# Swapping side chains on a nanobody against a DUF192 protein

The target is a DUF192 domain-containing protein from Halobacteriovorax.

Target sequence: MIKFITHKTPMLIKNVILISLFLACGASSATEAGIFKGRKYVVLSTSEGKEIQTVLAISEKNKNQGLSGIKKKSFKKNHAMLFHYKKDGMRKFWMPNTYFDLDIFFLDAKLEVKYVERNVPHHPGFSEPPAIYRTKVYFSRHVLEMRSDSDLARKIKPGHKLNLKKGFFP

Starting nanobody, numbered sequentially along the chain: QVQLVESGGGLVQAGGSLRLSCAASGSIARIMAIGWYRQAPGKERELVAAIIFRDRKTYYADSVKGRFTISRDNAKNTVYLQMNSLKPEDTAVYYCAAMLWGDTYEYWGQGTQVTVSS

The two are predicted to dock like this:
């Protein structure tokens, strides 16, 4: 008998509150194109008023897909993906099938940054070795991902609160 | 691989106390954190307390702060949840979950029922 632990053995990954895979989305950088097309999104801002075009990953499918397969040109320096959770949890993230480094922000329910991991290395494809980096475990509500080479992302620090400027935040 | 076994649940009067245990076996050296979750009937599972093993940082949900205490006995590979001043709304199945270094998913126990009567 062949025991395939297929990667779609959903029982082991069902509680993906702490684990994410990413979906390819190859469209343009406009909010109605690329990773935003057909997706819920908001505009967040920093205290200085800098705007962040933020696609929401709400469903387990969208959280599992994340930024997987997304090309750098399709995810601009003022773009973000917010992994939305209804409850606080233990968060550990990894970035299989990614093509640019990310800063990963761990946010509370009020969108205050509690923790950040900077320059989290990308990993083309799903194969290990080489090992896919996993973050430390953090306690947070939401998780926000931005490009590491974004000057905007580098100015966002623990203690900063992001404000909802546009859209519906669930 | 890790196996987690919860114990210490039961029926208790409001205002009472219980101590839950989460005993870990298997690849325990790789455990980074253990959290206690609860799920009441018709509700989503929620994290109520957690501890990071390396630095002992803890988390408590607002609904249990000051009443619940998470602790760890390294010698016994067991994490405890001391639950004081219990309320009927604390009634739930309580689960422990472990996050291991190198794995992409949590390991879950089978759960233990806590019932708080008024």
């Amino acid at each position: 008998m062949i025991k395939f632990i297929t990667h779609k053995t959903p029982m082991l990954i069902k509680n993906v509150i702490l684990i994410s895979l990413f979906l390819a989305c190859g469209a343009s950088s406009a909010t109605e194109a690329g990773i935003f097309k057909g997706r819920k999104y908001v505009v967040l801002s920093t205290s200085e008023g800098k705007e962040i075009q933020t696609v929401l990953a709400i469903s387990e499918k969208n959280k599992n897909q994340g930024l997987s397969g997304i090309k750098k040109k399709s995810f601009k320096k003022n773009h973000a993906m917010l992994f939305h959770y209804k409850k606080d949890g233990m968060r550990k993230f990894w970035m299989p099938n990614t093509y640019f480094d990310l800063d990963i922000f761990f946010l509370d329910a009020k969108l205050e940054v509690k923790y950040v991991e900077r320059n989290v290395p990308h990993h083309p494809g799903f194969s290990e070795p080489p090992a896919i980096y996993r973050t430390k475990v953090y306690f947070s509500r939401h998780v926000l991902e931005m490009r590491s080479d974004s000057d905007l992302a580098r100015k966002i620090k623990p203690g900063h609160k992001l404000n909802l400027k546009k859209g519906f935040f669930p | 691989q890790v196996q987690l076994v919860e114990s210490g649940g039961g029926l208790v009067q409001a205002g009472g106390s219980l101590r839950l245990s989460c005993a870990a076996s298997g690849s325990i050296a790789r455990i980074m954190a253990i959290g206690w979750y609860r799920q009441a009937p018709g509700k989503e599972r929620e994290l109520v307390a957690a501890i990071i093993f390396r630095d002992r940082k803890t988390y408590y949900a607002d609904s249990v702060k000051g009443r619940f205490t998470i602790s760890r006995d390294n010698a016994k590979n067991t994490v405890y949840l001391q639950m004081n001043s219990l309320k009927p709304e604390d009634t739930a199945v309580y689960y422990c979950a472990a996050m291991l270094w190198g794995d992409t998913y949590e390991y879950w126990g089978q759960g233990t029922q806590v019932t708080v009567s008024s």

All structures and binding effects described here are computed predictions, and none has been measured in an experiment.

## T104V

The first candidate changes T104, in the binder's CDR3, which rests against the target's W94. Applied to the starting design, T104V is predicted to favor binding.

The pose adjusts, V104 meets both W94 and R134 of the target, and the binder's L47 picks up a contact with target M90. Valine has nearly the shape of threonine, with a methyl in place of the hydroxyl, and that nonpolar surface probably suits the tryptophan ring better. The swap is carried forward.

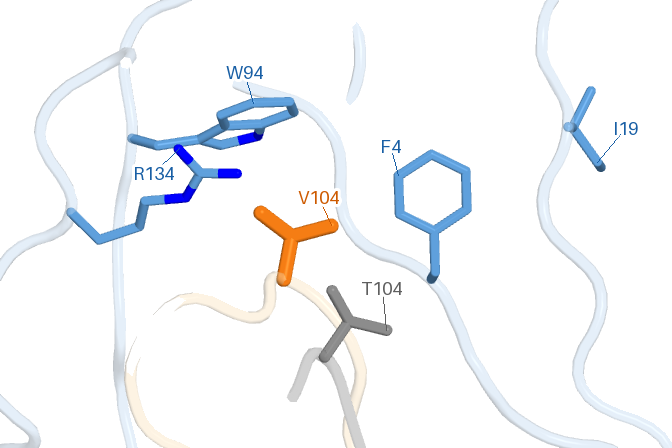
T104V with target F4, I19, W94 and R134, showing the old side chain in gray, the new one in orange and target residues in blue, as in all the close-ups. Only one of the repeated predictions is pictured each time, with dashes for its possible hydrogen bonds; the discussion ignores those that don't recur across predictions.

## I34M

I34, in the binder's CDR1, only grazes the target's M90. I34M is predicted to strengthen binding to the target.

M34 is just as marginal a neighbor of M90, so the contacts do not explain the gain. One possibility is that the flexible, unbranched methionine fits better within the nanobody itself. The best design so far now carries T104V and I34M.

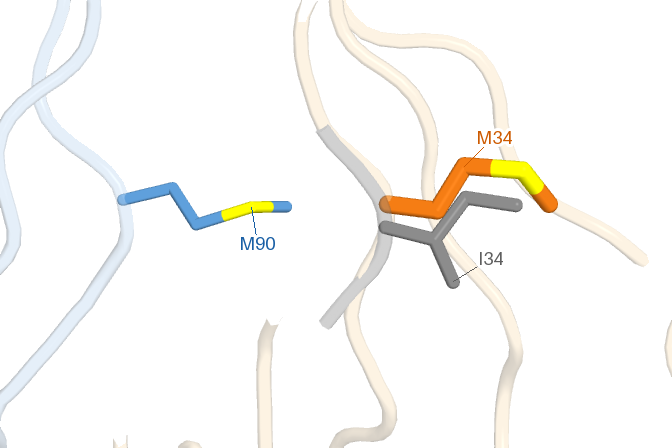
I34M beside the target's M90.

## M34Y

The next swap puts an aromatic ring at the same binder position, where methionine lightly brushes target M90. Calculations indicate that M34Y strongly disfavors complex formation.

Tyrosine gets no real hold on M90 either, and the binder shifts. Its Y105 gains a contact with target K14, but its Y37 loses target G89 and its I52 loses target V137. Position 34 usually faces a nanobody's core, where a rigid ring may disturb the surrounding binding surface. M34 stays.

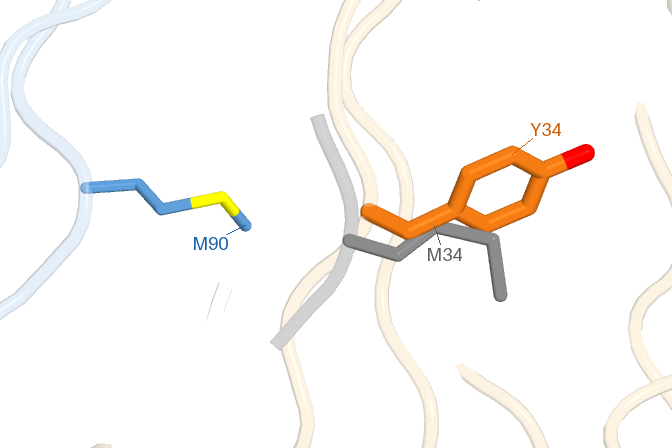
M34Y beside the target's M90.

## L100V

L100, in the binder's CDR3, hydrogen-bonds through its backbone to the target's K92. Applied to the best design so far, L100V is predicted to be roughly binding-neutral.

The pose moves, but valine keeps the bond. A main-chain interaction can survive a change of side chain, which probably explains the tolerance. L100 is retained.

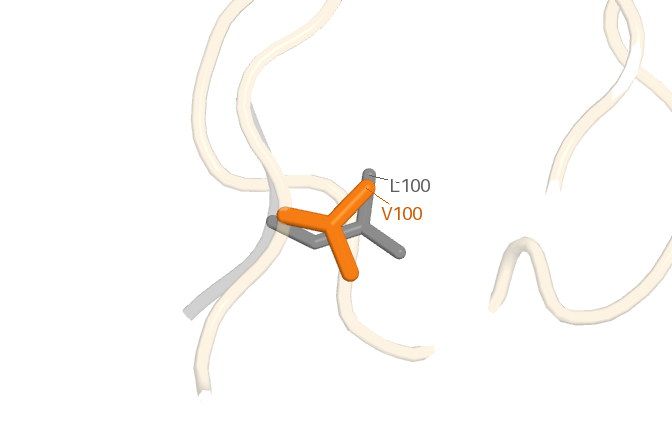
L100V, with no target residue near enough to be drawn.

## A97L

A97, at the base of the binder's CDR3, makes only glancing contact with target M90. In the model, A97L leaves binding to the target about unchanged.

Leucine does pack against M90, but the pose shifts and the binder loses contacts elsewhere: Y37 with target G89, E44 with target K87 and M99 with target K92. The local gain and these losses appear to cancel, so the swap is not kept.

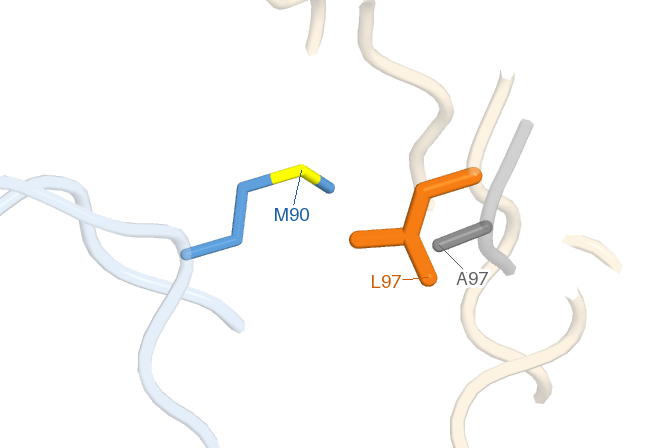
A97L next to the target's M90.

## Y59F

Y59, in the binder's CDR2, hydrogen-bonds to target D88 and lies against both D88 and F139. Calculations indicate that Y59F disfavors complex formation.

Phenylalanine keeps the contact with F139 but loses both the bond and the packing with D88. Because the two side chains differ only by a hydroxyl, that group's bond to the aspartate is the likely source of tyrosine's advantage. Y59 remains.

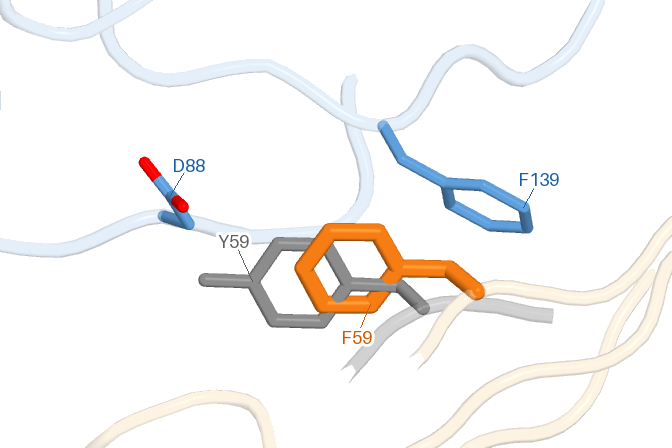
Y59F with the target's D88 and F139.

## A50P

A50, also in the binder's CDR2, sits against the target's M90 and F139. Applied to the best design so far, A50P is predicted to disfavor binding sharply.

The model finds no reliable placement for this candidate, so its contacts cannot be read. Proline lacks a backbone NH and restricts the chain's geometry, which could distort the strand at a closely fitted spot. The swap is discarded.

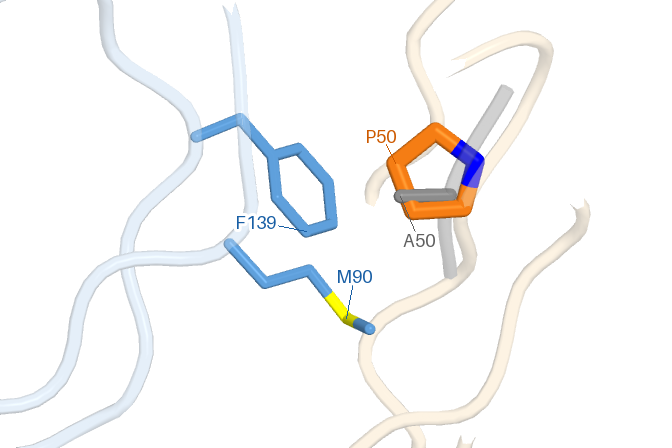
A50P with the target's M90 and F139.

## V104A

This candidate shortens the binder's V104, which in the best design so far leans on target W94. V104A is expected to weaken binding to the target.

Alanine still touches W94, but offers the ring less surface. Being nonpolar is apparently not enough here, and valine's branched bulk seems to matter too. V104 is kept.

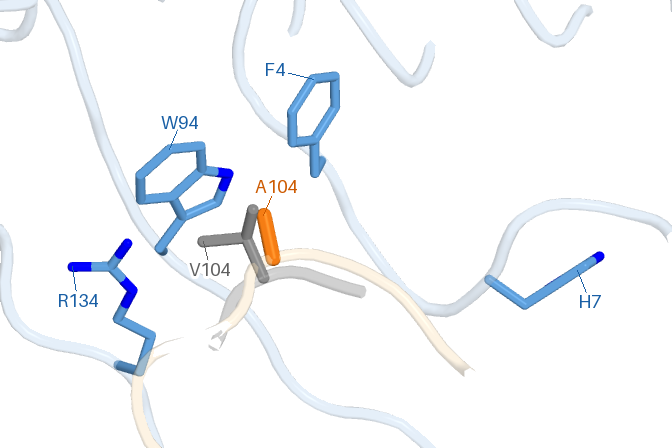
V104A among target residues F4, H7, W94 and R134.

## A50Y

The binder's A50, whose methyl meets target M90 and F139, now becomes tyrosine. Calculations indicate that A50Y heavily disfavors complex formation.

As with proline, no trustworthy binding arrangement emerges. The ring is probably too large for the space, and the two results together suggest a site that needs a small side chain on an undistorted backbone. Alanine stays.

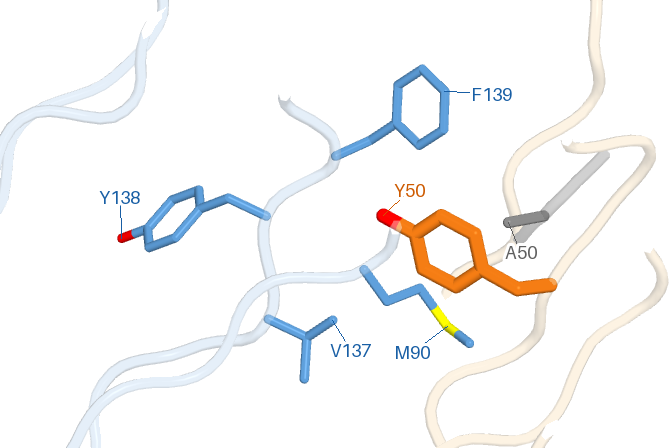
A50Y with target M90, V137, Y138 and F139.

## Y105W

Y105, in the binder's CDR3, contacts H7 and I17 near the target's N-terminus. Applied to the best design so far, Y105W is computed to be about binding-neutral.

The pose changes, and tryptophan is left with only a faint contact to target M1. Giving up H7 and I17 at no clear cost suggests that those contacts contribute little. The swap is not adopted.

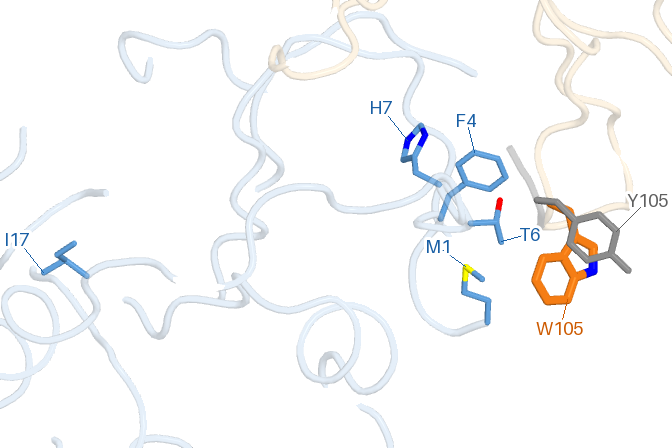
Y105W with target M1, F4, T6, H7 and I17.

## K57L

K57, in the binder's CDR2, just reaches the target's Y115 and F139. K57L is predicted to weaken binding to the target.

Leucine packs against F139, but the binder moves and its I52 loses target V137. The new contact may come at the expense of a better existing fit, and lysine may also be more comfortable at the rim of the interface, near water. K57 is retained.

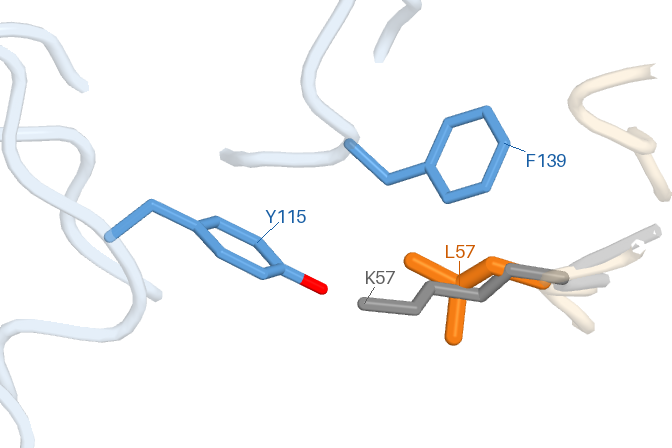
K57L with the target's Y115 and F139.

## Y59V

This swap removes both ring and hydroxyl from the binder's Y59, which bonds to target D88 and packs against D88 and F139. Calculations indicate that Y59V greatly disfavors complex formation.

Valine touches only F139. The pose shifts, separating binder E44 from target K87, binder L47 from target M90 and binder I52 from target V137. The penalty is larger than for phenylalanine, suggesting that the ring helps seat the binder while the hydroxyl secures D88. Tyrosine stays.

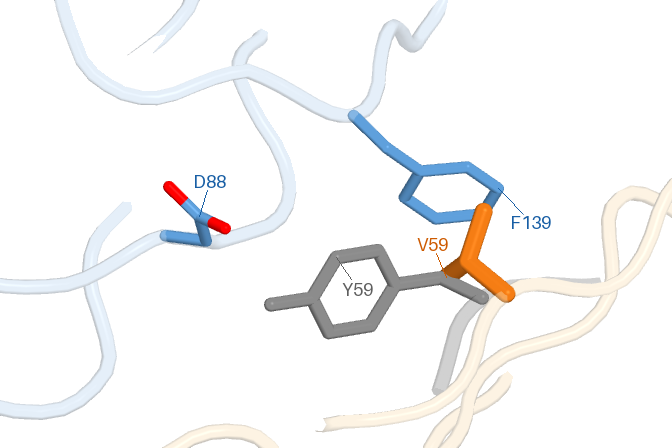
Y59V with the target's D88 and F139.

## V104R

Here a long, positively charged side chain replaces the binder's V104, which lies on target W94. Applied to the best design so far, V104R is predicted to disfavor binding.

Arginine still packs on W94. In the altered pose, the binder's Q3, Y105 and Q110 reach target F4, T9 and K3, respectively, while its Y37 loses target G89. These new contacts evidently do not compensate, and a positive charge near target R134 may be unwelcome. Valine remains, its compact, nonpolar branch apparently fitting better than threonine, alanine or arginine.

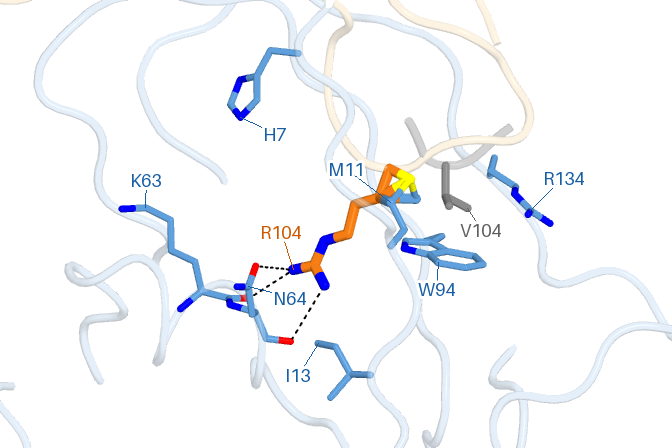
V104R with target H7, M11, I13, K63, N64, W94 and R134.

## Y105E

The binder's Y105, in contact with target H7 and I17, is exchanged for an acidic residue. Y105E is predicted to leave binding to the target essentially unchanged.

The pose shifts, and glutamate finds no consistent partner on the target. With both a larger ring and a negative charge tolerated, this position seems to carry little of the interface. Y105 stays in place.

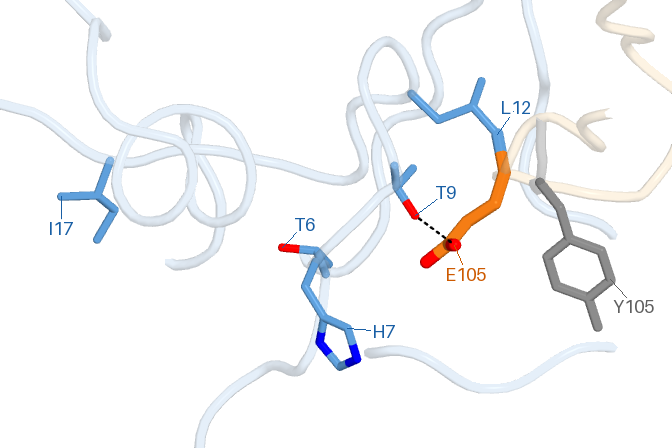
Y105E with target T6, H7, T9, L12 and I17.

## M99G

M99, in the binder's CDR3, packs against the target's M90, K92 and V137. Calculations indicate that M99G severely disfavors complex formation.

The model can no longer place the binder with confidence. Glycine removes the whole side chain and makes the backbone more flexible, so it could both leave a cavity and loosen CDR3. This candidate cannot separate the two effects, and M99 is kept.

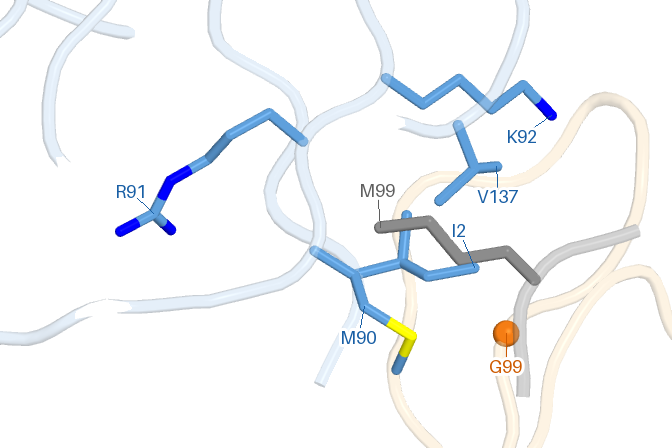
M99G with target I2, M90, R91, K92 and V137.

## M32E

M32, in the binder's CDR1, rests against target V137. Applied to the best design so far, M32E is predicted to favor binding.

E32 forms a salt bridge with target K92, hydrogen-bonds to the backbone of V137, and packs against K136 and V137. The pose shifts at some cost: the binder's Y37 stops packing on target M90, and its L100 and D103 lose their backbone hydrogen bonds to K92. A carboxylate suits this lysine-flanked patch, and its new interactions probably outweigh the losses. The swap is carried forward.

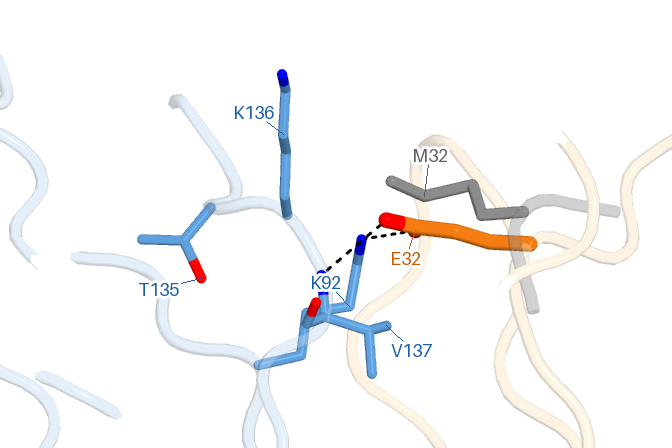
M32E with target K92, T135, K136 and V137.

## The resulting design

The best design overall combines M32E, I34M and T104V. It is predicted to bind far better than the starting nanobody, and its interface is modelled with confidence.

Final sequence: QVQLVESGGGLVQAGGSLRLSCAASGSIARIEAMGWYRQAPGKERELVAAIIFRDRKTYYADSVKGRFTISRDNAKNTVYLQMNSLKPEDTAVYYCAAMLWGDVYEYWGQGTQVTVSS

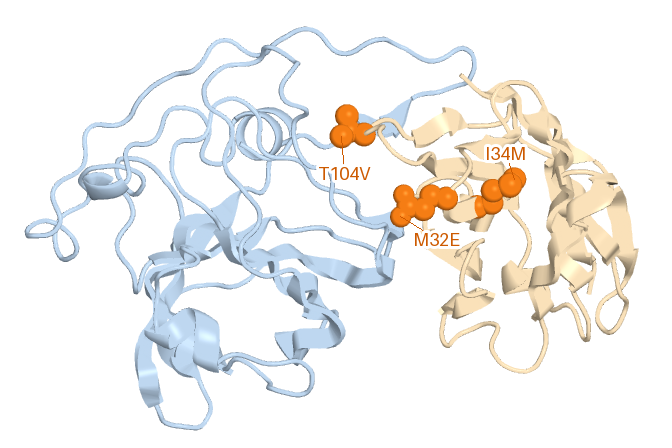
The final complex, with the target in pale blue, the binder in pale orange and the side chains that differ from the start as orange spheres.

## What this target wants from a binder

The predictions favor close, nonpolar packing over the target's M90, V137 and F139, supplied by the binder's A33, L47, A50, I52 and M99. Among the residues tried, they prefer small alanine at binder position 50, methionine at 99, and compact valine at 104 against target W94 and R134. Methionine is also preferred at 34, although it scarcely meets the target.

Around that patch, they favor matched polar partners: glutamate at binder position 32 for target K92 and the V137 backbone, and tyrosine at 59, with its hydroxyl on target D88 and its ring on F139. The modelled interface also uses framework residues that were never swapped. Binder E44 forms a salt bridge with target K86, E46 meets target K87, and Y37 and L47 hydrogen-bond to the target backbone at M90 and D88, respectively.

The predictions argue against tyrosine at binder positions 34 and 50, proline at 50, glycine at 99, leucine at 57, alanine or arginine at 104, and loss of the hydroxyl or ring at 59. The swaps tried at 97, 100 and 105 make little difference. Throughout, an added contact is worth pursuing only when the interface as a whole is predicted to gain from it.